Fitting a minibinder to a LysR family regulator

A single phenylalanine is the only aromatic residue in the site considered here, on a DNA-binding transcriptional regulator of the LysR family from Actinomycetes. Around it lie an N-terminal strand and a helical surface rich in leucine and alanine. The binder is a 72-residue miniprotein. All structures and binding changes described here come from computational prediction, not from observation.

Target sequence: MGKSGMAISLDLFRTFLAVHRTGSVTAAAHTLGLSQPAVSAQVRALETALERRLFDRLPRGVAPTPAADELARRLAAPLDALEEAVGAGPGPEAWCTWAVPPSCSPPASCARSSRCSPGA

Starting binder sequence: SRRIITLDITFERDGKRYYQRPTLIVEDGEPYFRRDPISVEGDGDGPIDEERIARLVRPILLIILKFLEENN

Here is the predicted structure of the unmutated complex.
């Protein structure tokens, strides 16, 4: 009980990134296959777990706080890589186009994996 | 002071459910990662690269810690 022991589901971070990327609880819900109340509850749970406000409620959607911008910036790459490692889910098509994995680094260098693009 | 941060990970692969609770423990400001082998419900002999998963999870746990420390 208390702050020194906590467990946070990886799913809360997925939901956070979807809301951050779209700017909309409604759009994130469609992307995730969840209801809007479920998305809102998961964002709230993450804010509680991190003890940080991540979104400001507006009459028309949400605005990220600077903390949310920093979290998204730091989290996106390791979370995408982790999800690729743990599951062969629908994959990168959910984030990009149907054929390009999001684990490729910026356009200039998917170092070793960029050699797969022409033939694989 | 002591802080324990657990990341709950559940994923499915080939109809089998995998569960992991990687944990970061901070004692007197010193972070330690506890070994958290992947638990499998059912016959889970698939090729799961536990070392790769551990390397990917540790940065996420450190990000969580940083956010908690900045608020405290």
């Amino acid at each position: 009980m208390g702050k020194s022991g906590m467990a946070i589901s990886l799913d809360l971070f997925r939901t956070f990134l979807a809301v951050h990327r779209t700017g909309s609880v409604t759009a994130a819900a469609h992307t995730l296959g969840l209801s809007q109340p479920a998305v809102s509850a998961q964002v709230r749970a993450l804010e509680t777990a991190l003890e940080r406000r991540l979104f400001d409620r507006l009459p028309r959607g949400v605005a990220p706080t600077p903390a949310a911008d920093e979290l998204a910036r730091r989290l996106a790459a390791p979370l995408d890589a982790l999800e690729e490692a743990v599951g062969a889910g629908p994959g990168p098509e959910a984030w990009c186009t149907w054929a390009v994995p999001p684990s490729c680094s910026p356009p200039a260098s998917c170092a070793r994996s960029s050699r797969c693009s022409p033939g694989a | 002071s002591r802080r324990i941060i657990t990341l709950d990970i559940t994923f499915e692969r080939d109809g089998k459910r995998y569960y992991q609770r990687p944990t970061l423990i901070v004692e007197d400001g010193e972070p330690y990662f506890r070994r958290d082998p992947i638990s499998v419900e059912g016959d889970g002999d698939g090729p799961i690269d536990e070392e790769r998963i551990a390397r990917l999870v540790r940065p996420i746990l450190l990000i969580i810690l940083k956010f908690l420390e900045e608020n405290n």

The binder's first strand pairs with the target's through backbone hydrogen bonds from binder I4, T6 and D8. Its helix lays L56, V57 and I60 against target L82, and I64 against the phenylalanine, target F13. Farther along, binder F67 lies among target R52, A67, E70 and L71. Every mutation is in the binder, and each variant is made from and compared with the working design, the best so far.

For F11->L with I53->L, predicted binding to the target is steady. L11 touches target V86 as the phenylalanine did, while position 53 trades V86 for L82. Binder R13 gains contact with target G87, and binder I60 loses L79. This hydrophobic patch appears to accept either pair of side chains, and the starting sequence remains the working design.

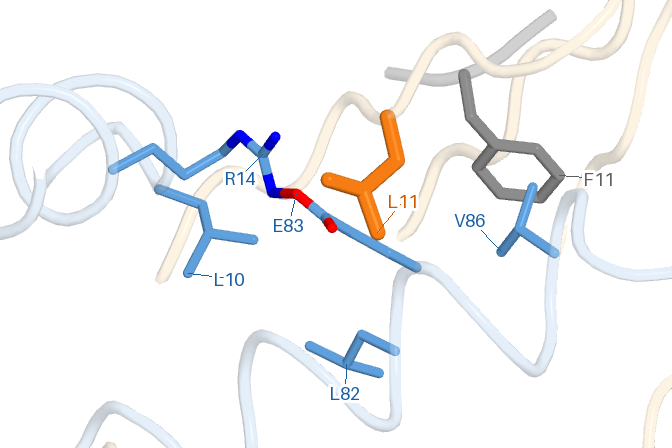
F11->L near target L10, L82 and V86, with the old side chain gray, the new one orange and target residues blue. Here and below, any dashes link polar atoms that lie close in one sampled model; the description keeps to bonds found in a majority of the models.

As a result of R3->N and V57->M, predicted affinity decreases. Position 3 goes from grazing target K3 and S4 to grazing S4 alone, and M57 meets target L82 as valine did. These contacts do not explain the loss or assign it to either mutation. Both are dropped.

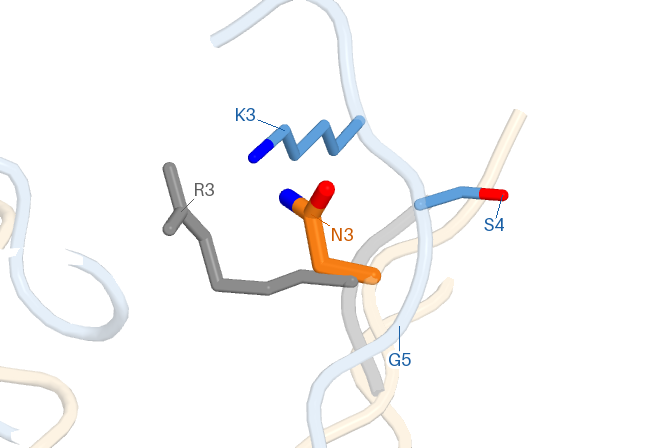
R3->N beside target K3, S4 and G5, with the old binder laid onto the new pose.

Scoring N72->K suggests essentially unchanged binding. The binder's terminal asparagine only brushes target K3, and the lysine finds no lasting partner, so there seems little to lose. N72 stays.

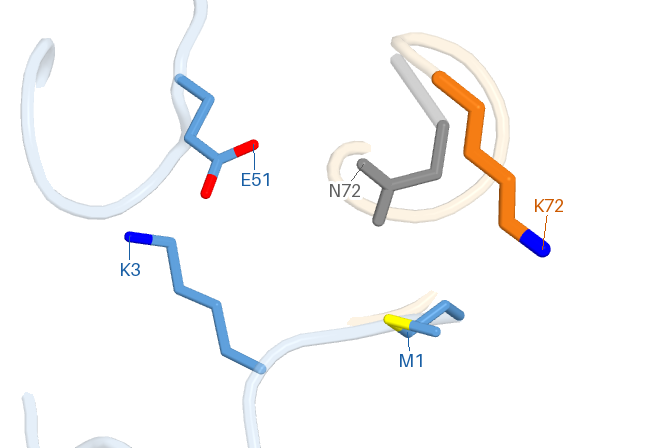
N72->K with target M1, K3 and E51.

For F67->W, modelled binding is higher. The tryptophan keeps the phenylalanine's contacts with target R52, A67, E70 and L71, reaches L50 and L54 as well, and hydrogen-bonds to the backbone of A67. The larger indole ring probably fills this pocket more completely, and its NH provides a donor that phenylalanine lacks. Nearby, binder L68 and N71 gain backbone hydrogen bonds to target R52, and N71 shifts its packing from R52 to A67. Binder I60 and I64 lose contact with target L75 and I8, respectively. The W67 variant becomes the working design.

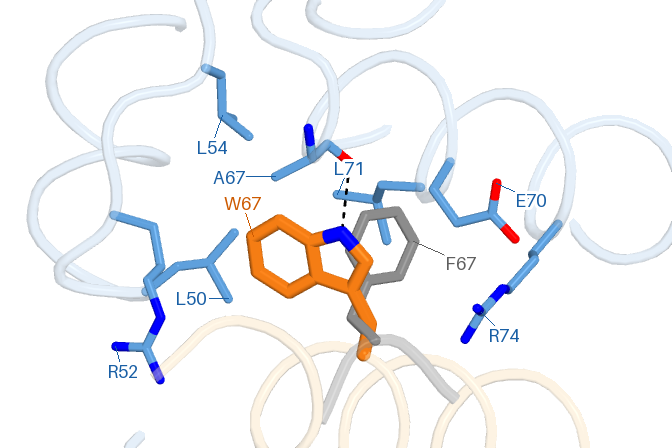
F67->W among target L50, R52, L54, A67, E70, L71 and R74.

With R17->L and R52->Y, computed affinity holds. Position 17, on the binder's second strand, has no regular contact in either form. The tyrosine rests on target A85 as the arginine did, although binder I53 loses V86. A methyl group offers little surface, which may be why a ring gains nothing here. Neither mutation is kept.

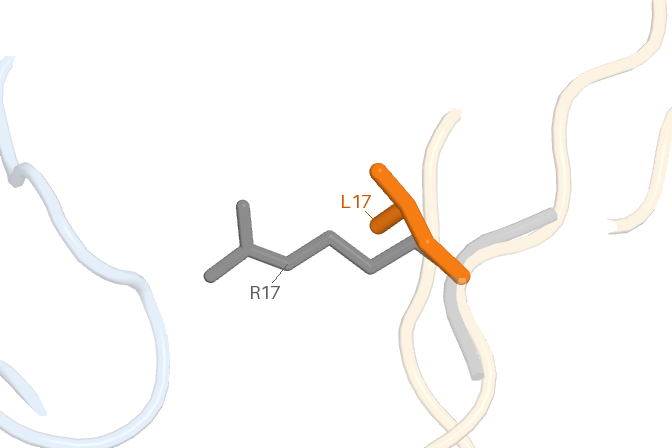
R17->L, with the old binder laid onto the new pose and no target residue close enough to draw.

Scoring R52->H suggests much the same binding. The shorter histidine only skims target A85, and binder L68 loses its backbone hydrogen bond to the target's own R52. As arginine, tyrosine and histidine all serve, binder position 52 seems to contribute little, and it remains arginine.

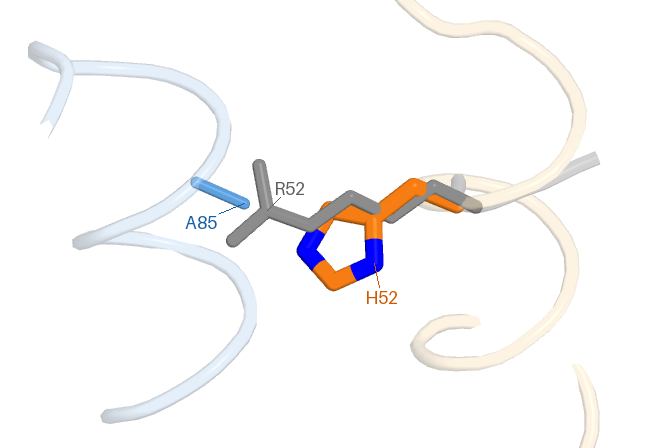
R52->H next to target A85.

For E12->D with Y19->F, binding is predicted to stay level. Shortening the acid removes a faint contact with target V86, while position 19 makes no persistent contact with or without its hydroxyl. The working design stands.

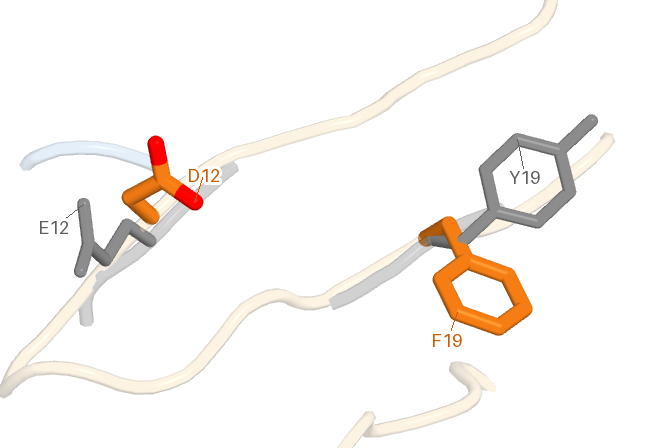
E12->D and Y19->F, with the old binder laid onto the new pose and no target residue near enough to show.

After R3->K, expected affinity is about the same. The arginine has no stable contact in the working design, and the lysine, which preserves the charge, just reaches target S4. The mutation is not retained.

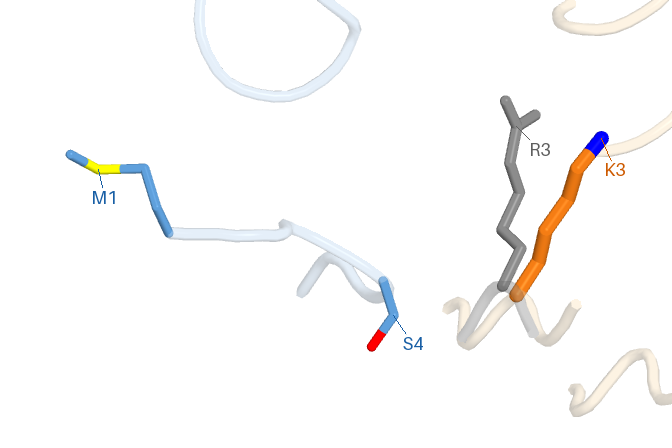
R3->K with target M1 and S4.

Scoring R17->T with I64->W suggests poorer binding. Position 17 again stays clear of the target. Where I64 touched only target F13, the tryptophan spreads across M6, A7, I8, F13 and L50. Binder I60 regains target L75, but W67 loses target E70, L68 loses its bond to target R52, and N71 moves from target A67 toward R52. A plausible reading is that a second bulky ring disturbs the fit around W67, though the threonine is not tested separately. More contact does not ensure a better prediction, and the pair is discarded.

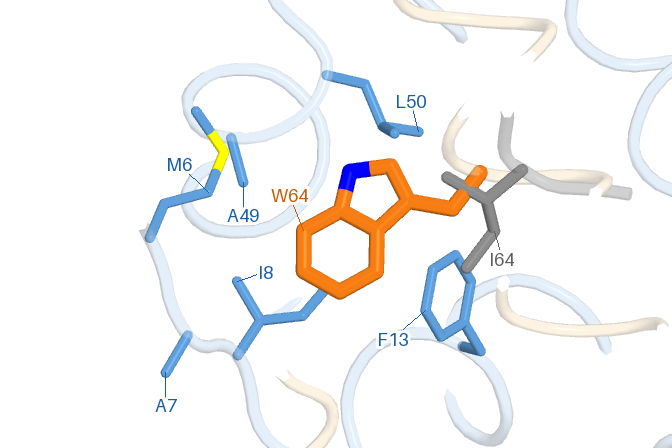
I64->W against target M6, A7, I8, F13, A49 and L50.

For L7->W with I63->V, predicted binding is much lower. W7 keeps the leucine's contacts with target L10 and F13, adds I8 and S9, and hydrogen-bonds to the I8 backbone. V63 meets target R74 and L75 as isoleucine did. The binder as a whole shifts, however: its D8 loses the backbone hydrogen bond to target L10, its N71 leaves A67, and its I53 picks up L82. The indole may be too large to sit beside the paired strands without prying them apart, although the smaller valine could share the blame. Both are set aside.

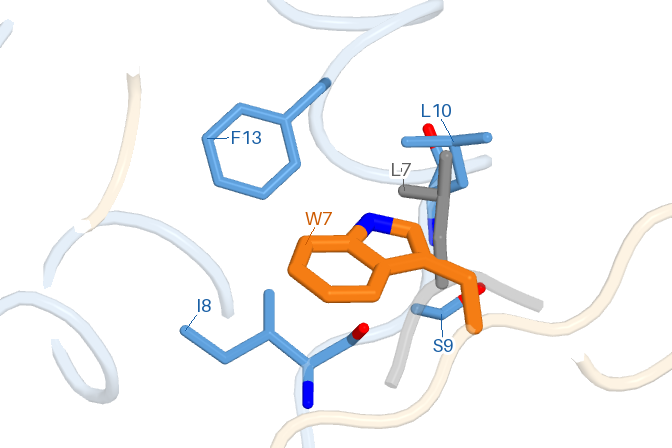
L7->W beside target I8, S9, L10 and F13, with the old binder laid onto the new pose.

As a result of L7->I, modelled affinity hardly moves. Isoleucine keeps target L10 but no longer reaches F13. An aliphatic side chain of this size seems sufficient even without touching the ring. L7 is retained.

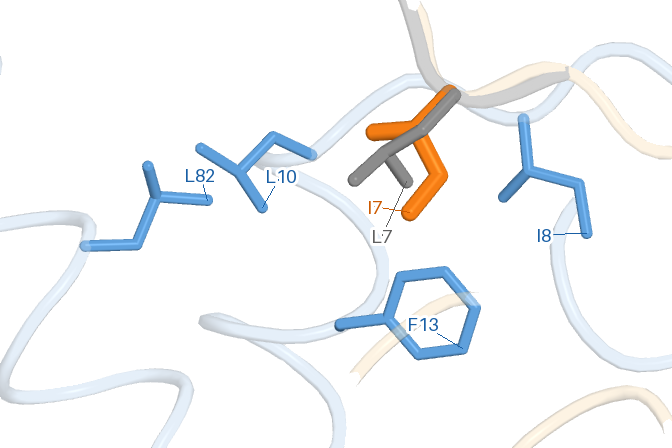
L7->I among target I8, L10, F13 and L82.

Scoring E12->D alone suggests no real change in binding. The marginal contact with target V86 again disappears, apparently at no cost, and the working design keeps its glutamate.

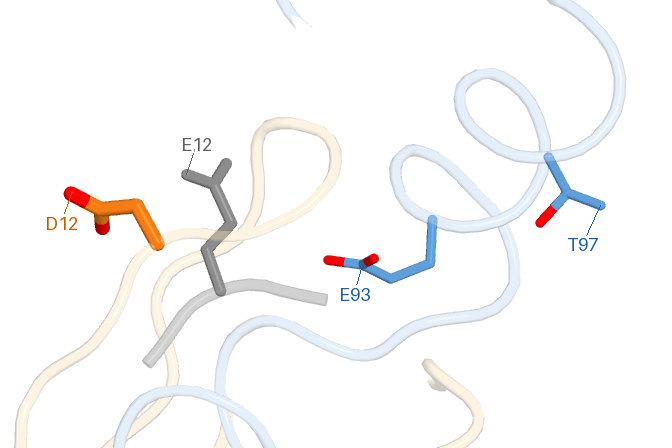
E12->D with target E93 and T97.

For R2->S together with E12->D, computed binding is steady. The arginine only grazed target K3, whereas the serine forms backbone hydrogen bonds with target G2 and S4. D12 this time stays faintly in touch with V86. The extra pairing may count for little because chain ends tend to be mobile. Neither mutation goes forward.

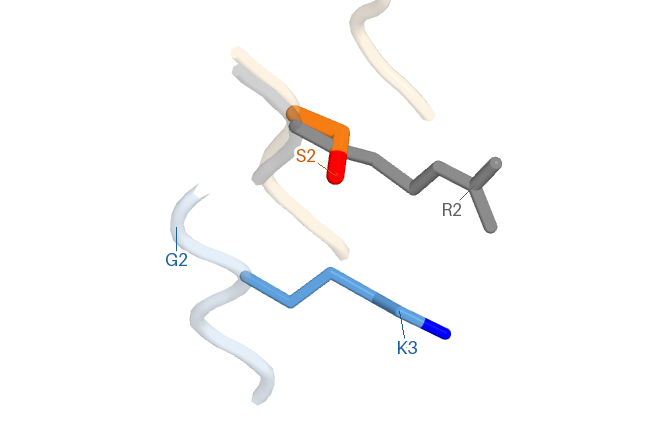
R2->S alongside target G2 and K3.

With L56->M, predicted affinity holds. Methionine keeps the leucine's contacts with target A81 and L82 and extends to A85, which binder R52 gives up. One contact seems simply to replace another, and the methionine is not adopted.

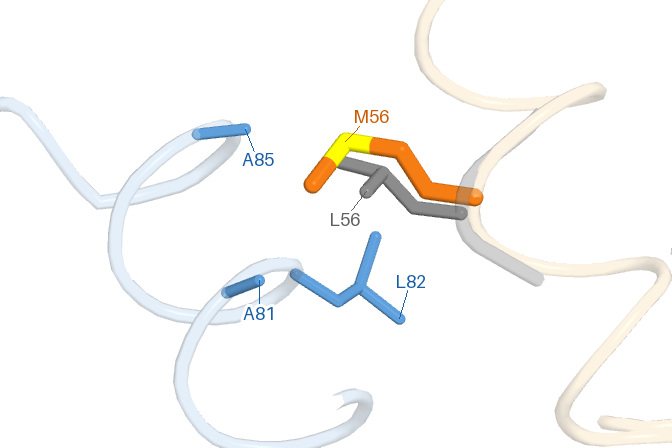
L56->M over target A81, L82 and A85, with the old binder laid onto the new pose.

Scoring T6->A with T10->S suggests similar binding. Alanine preserves the backbone hydrogen bonds to target M6 and I8 and the contact with A7, as fits a position that works mainly through its main chain. Position 10 has no firm contact before or after. Both threonines stay.

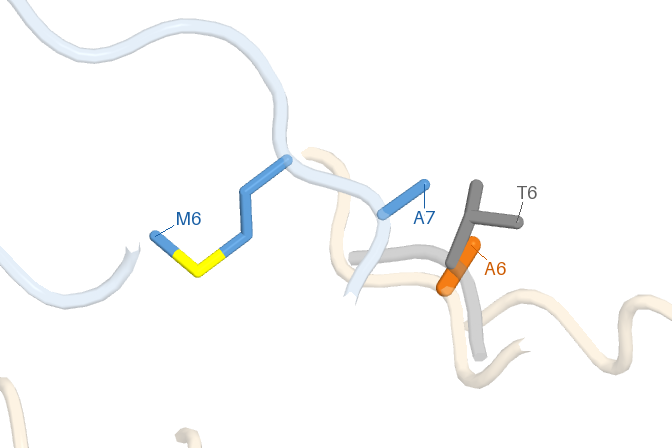
T6->A opposite target M6 and A7.

For I4->T with L56->I, predicted binding is higher. In the working design I4 pairs only with the backbone of target M6. T4 pairs with both S4 and M6, restoring a bond present at the start. I56 meets target A81 and L82, just as leucine did. Threonine suits a strand and is more polar, which may help at this edge, while isoleucine's branching may fit the helical surface differently. Neither mutation is isolated, so the credit belongs to the pair, and both enter the working design.

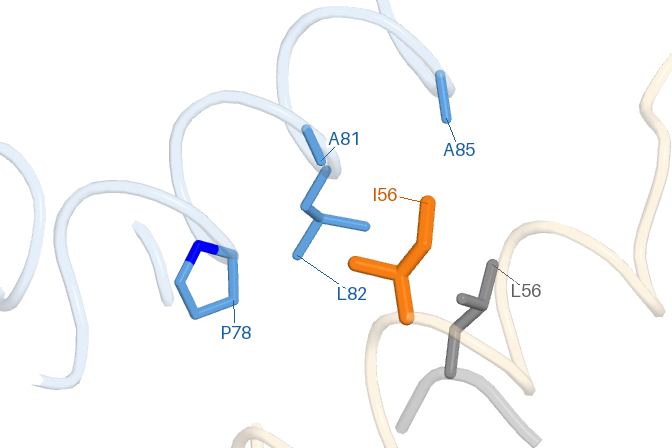
L56->I against target P78, A81, L82 and A85.

Following Y19->F alone, expected affinity is unchanged. Neither ring engages the target, in agreement with the earlier paired variant, and the tyrosine is kept.

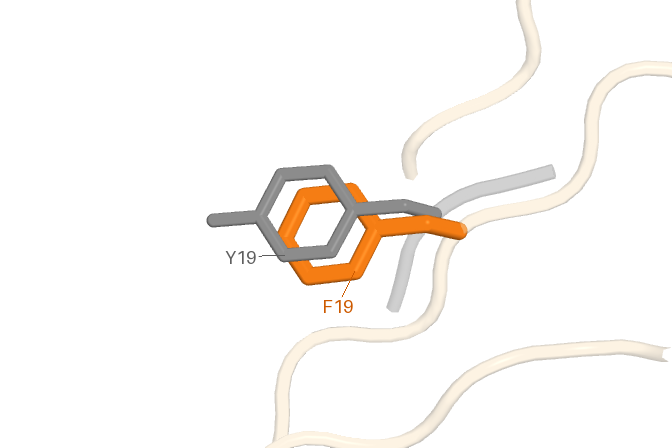
Y19->F, with no target residue within drawing range.

Scoring D49->P suggests binding on a par with the working design. Proline removes a charge and stiffens the loop before the binder's helix, but neither residue has a consistent target contact. D49 remains.

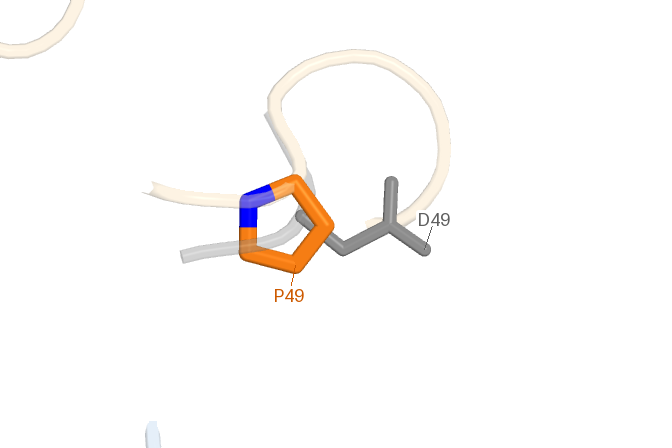
D49->P, with the old binder laid onto the new pose and no target residue close enough to include.

For T10->R, modelled binding is about level. The threonine has no settled contact, and the longer arginine only brushes target W98, outside the main site. It is not taken up.

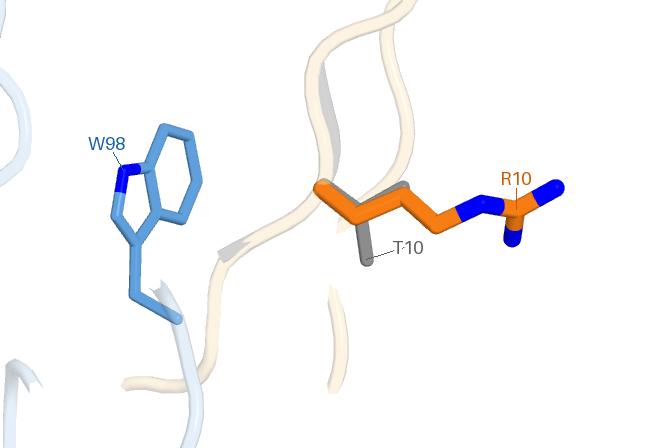
T10->R near target W98.

The best design overall therefore carries I4->T, L56->I and F67->W. It is predicted to bind far better than the starting design, and its interface is modelled with confidence.

Final binder sequence: SRRTITLDITFERDGKRYYQRPTLIVEDGEPYFRRDPISVEGDGDGPIDEERIARIVRPILLIILKWLEENN

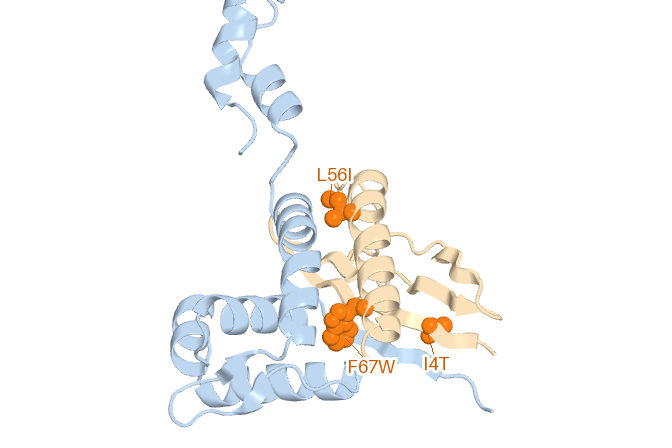
The whole final complex, with the target pale blue, the binder pale orange and side chains that differ from the start as orange spheres.

The predictions favor a binder that pairs its backbone with target S4, M6, I8 and L10 through positions 4, 6 and 8, and lays a hydrophobic helix alongside. The clearest preference is for tryptophan at binder position 67, filling the pocket of target L50, R52, L54, A67, E70 and L71 and donating a hydrogen bond to the A67 backbone. Threonine at 4 and isoleucine at 56 are favored as a pair.

The remaining core is served by medium aliphatic side chains: leucine or isoleucine at binder position 7 against target L10, isoleucine at 64 against F13, and valine or isoleucine at 56, 57, 60 and 63, as in the final sequence, along the target helix from R74 to L82. Binder L68 covers target M6 and L50, and hydrophobic residues at 11 and 53 cover V86. At the rim of the final model, binder R13 hydrogen-bonds to the backbone of target A85 and A88, and binder E70 forms a salt bridge with R74, though neither position is varied. Binder positions 2, 10, 12, 19, 49, 52 and 72 tolerate the replacements tried.

The predictions argue against tryptophan at binder positions 7 or 64 and against R3->N with V57->M, with the caution that each loss comes from a double mutation. They favor added bulk only where it leaves the strand pairing and the fit around W67 intact.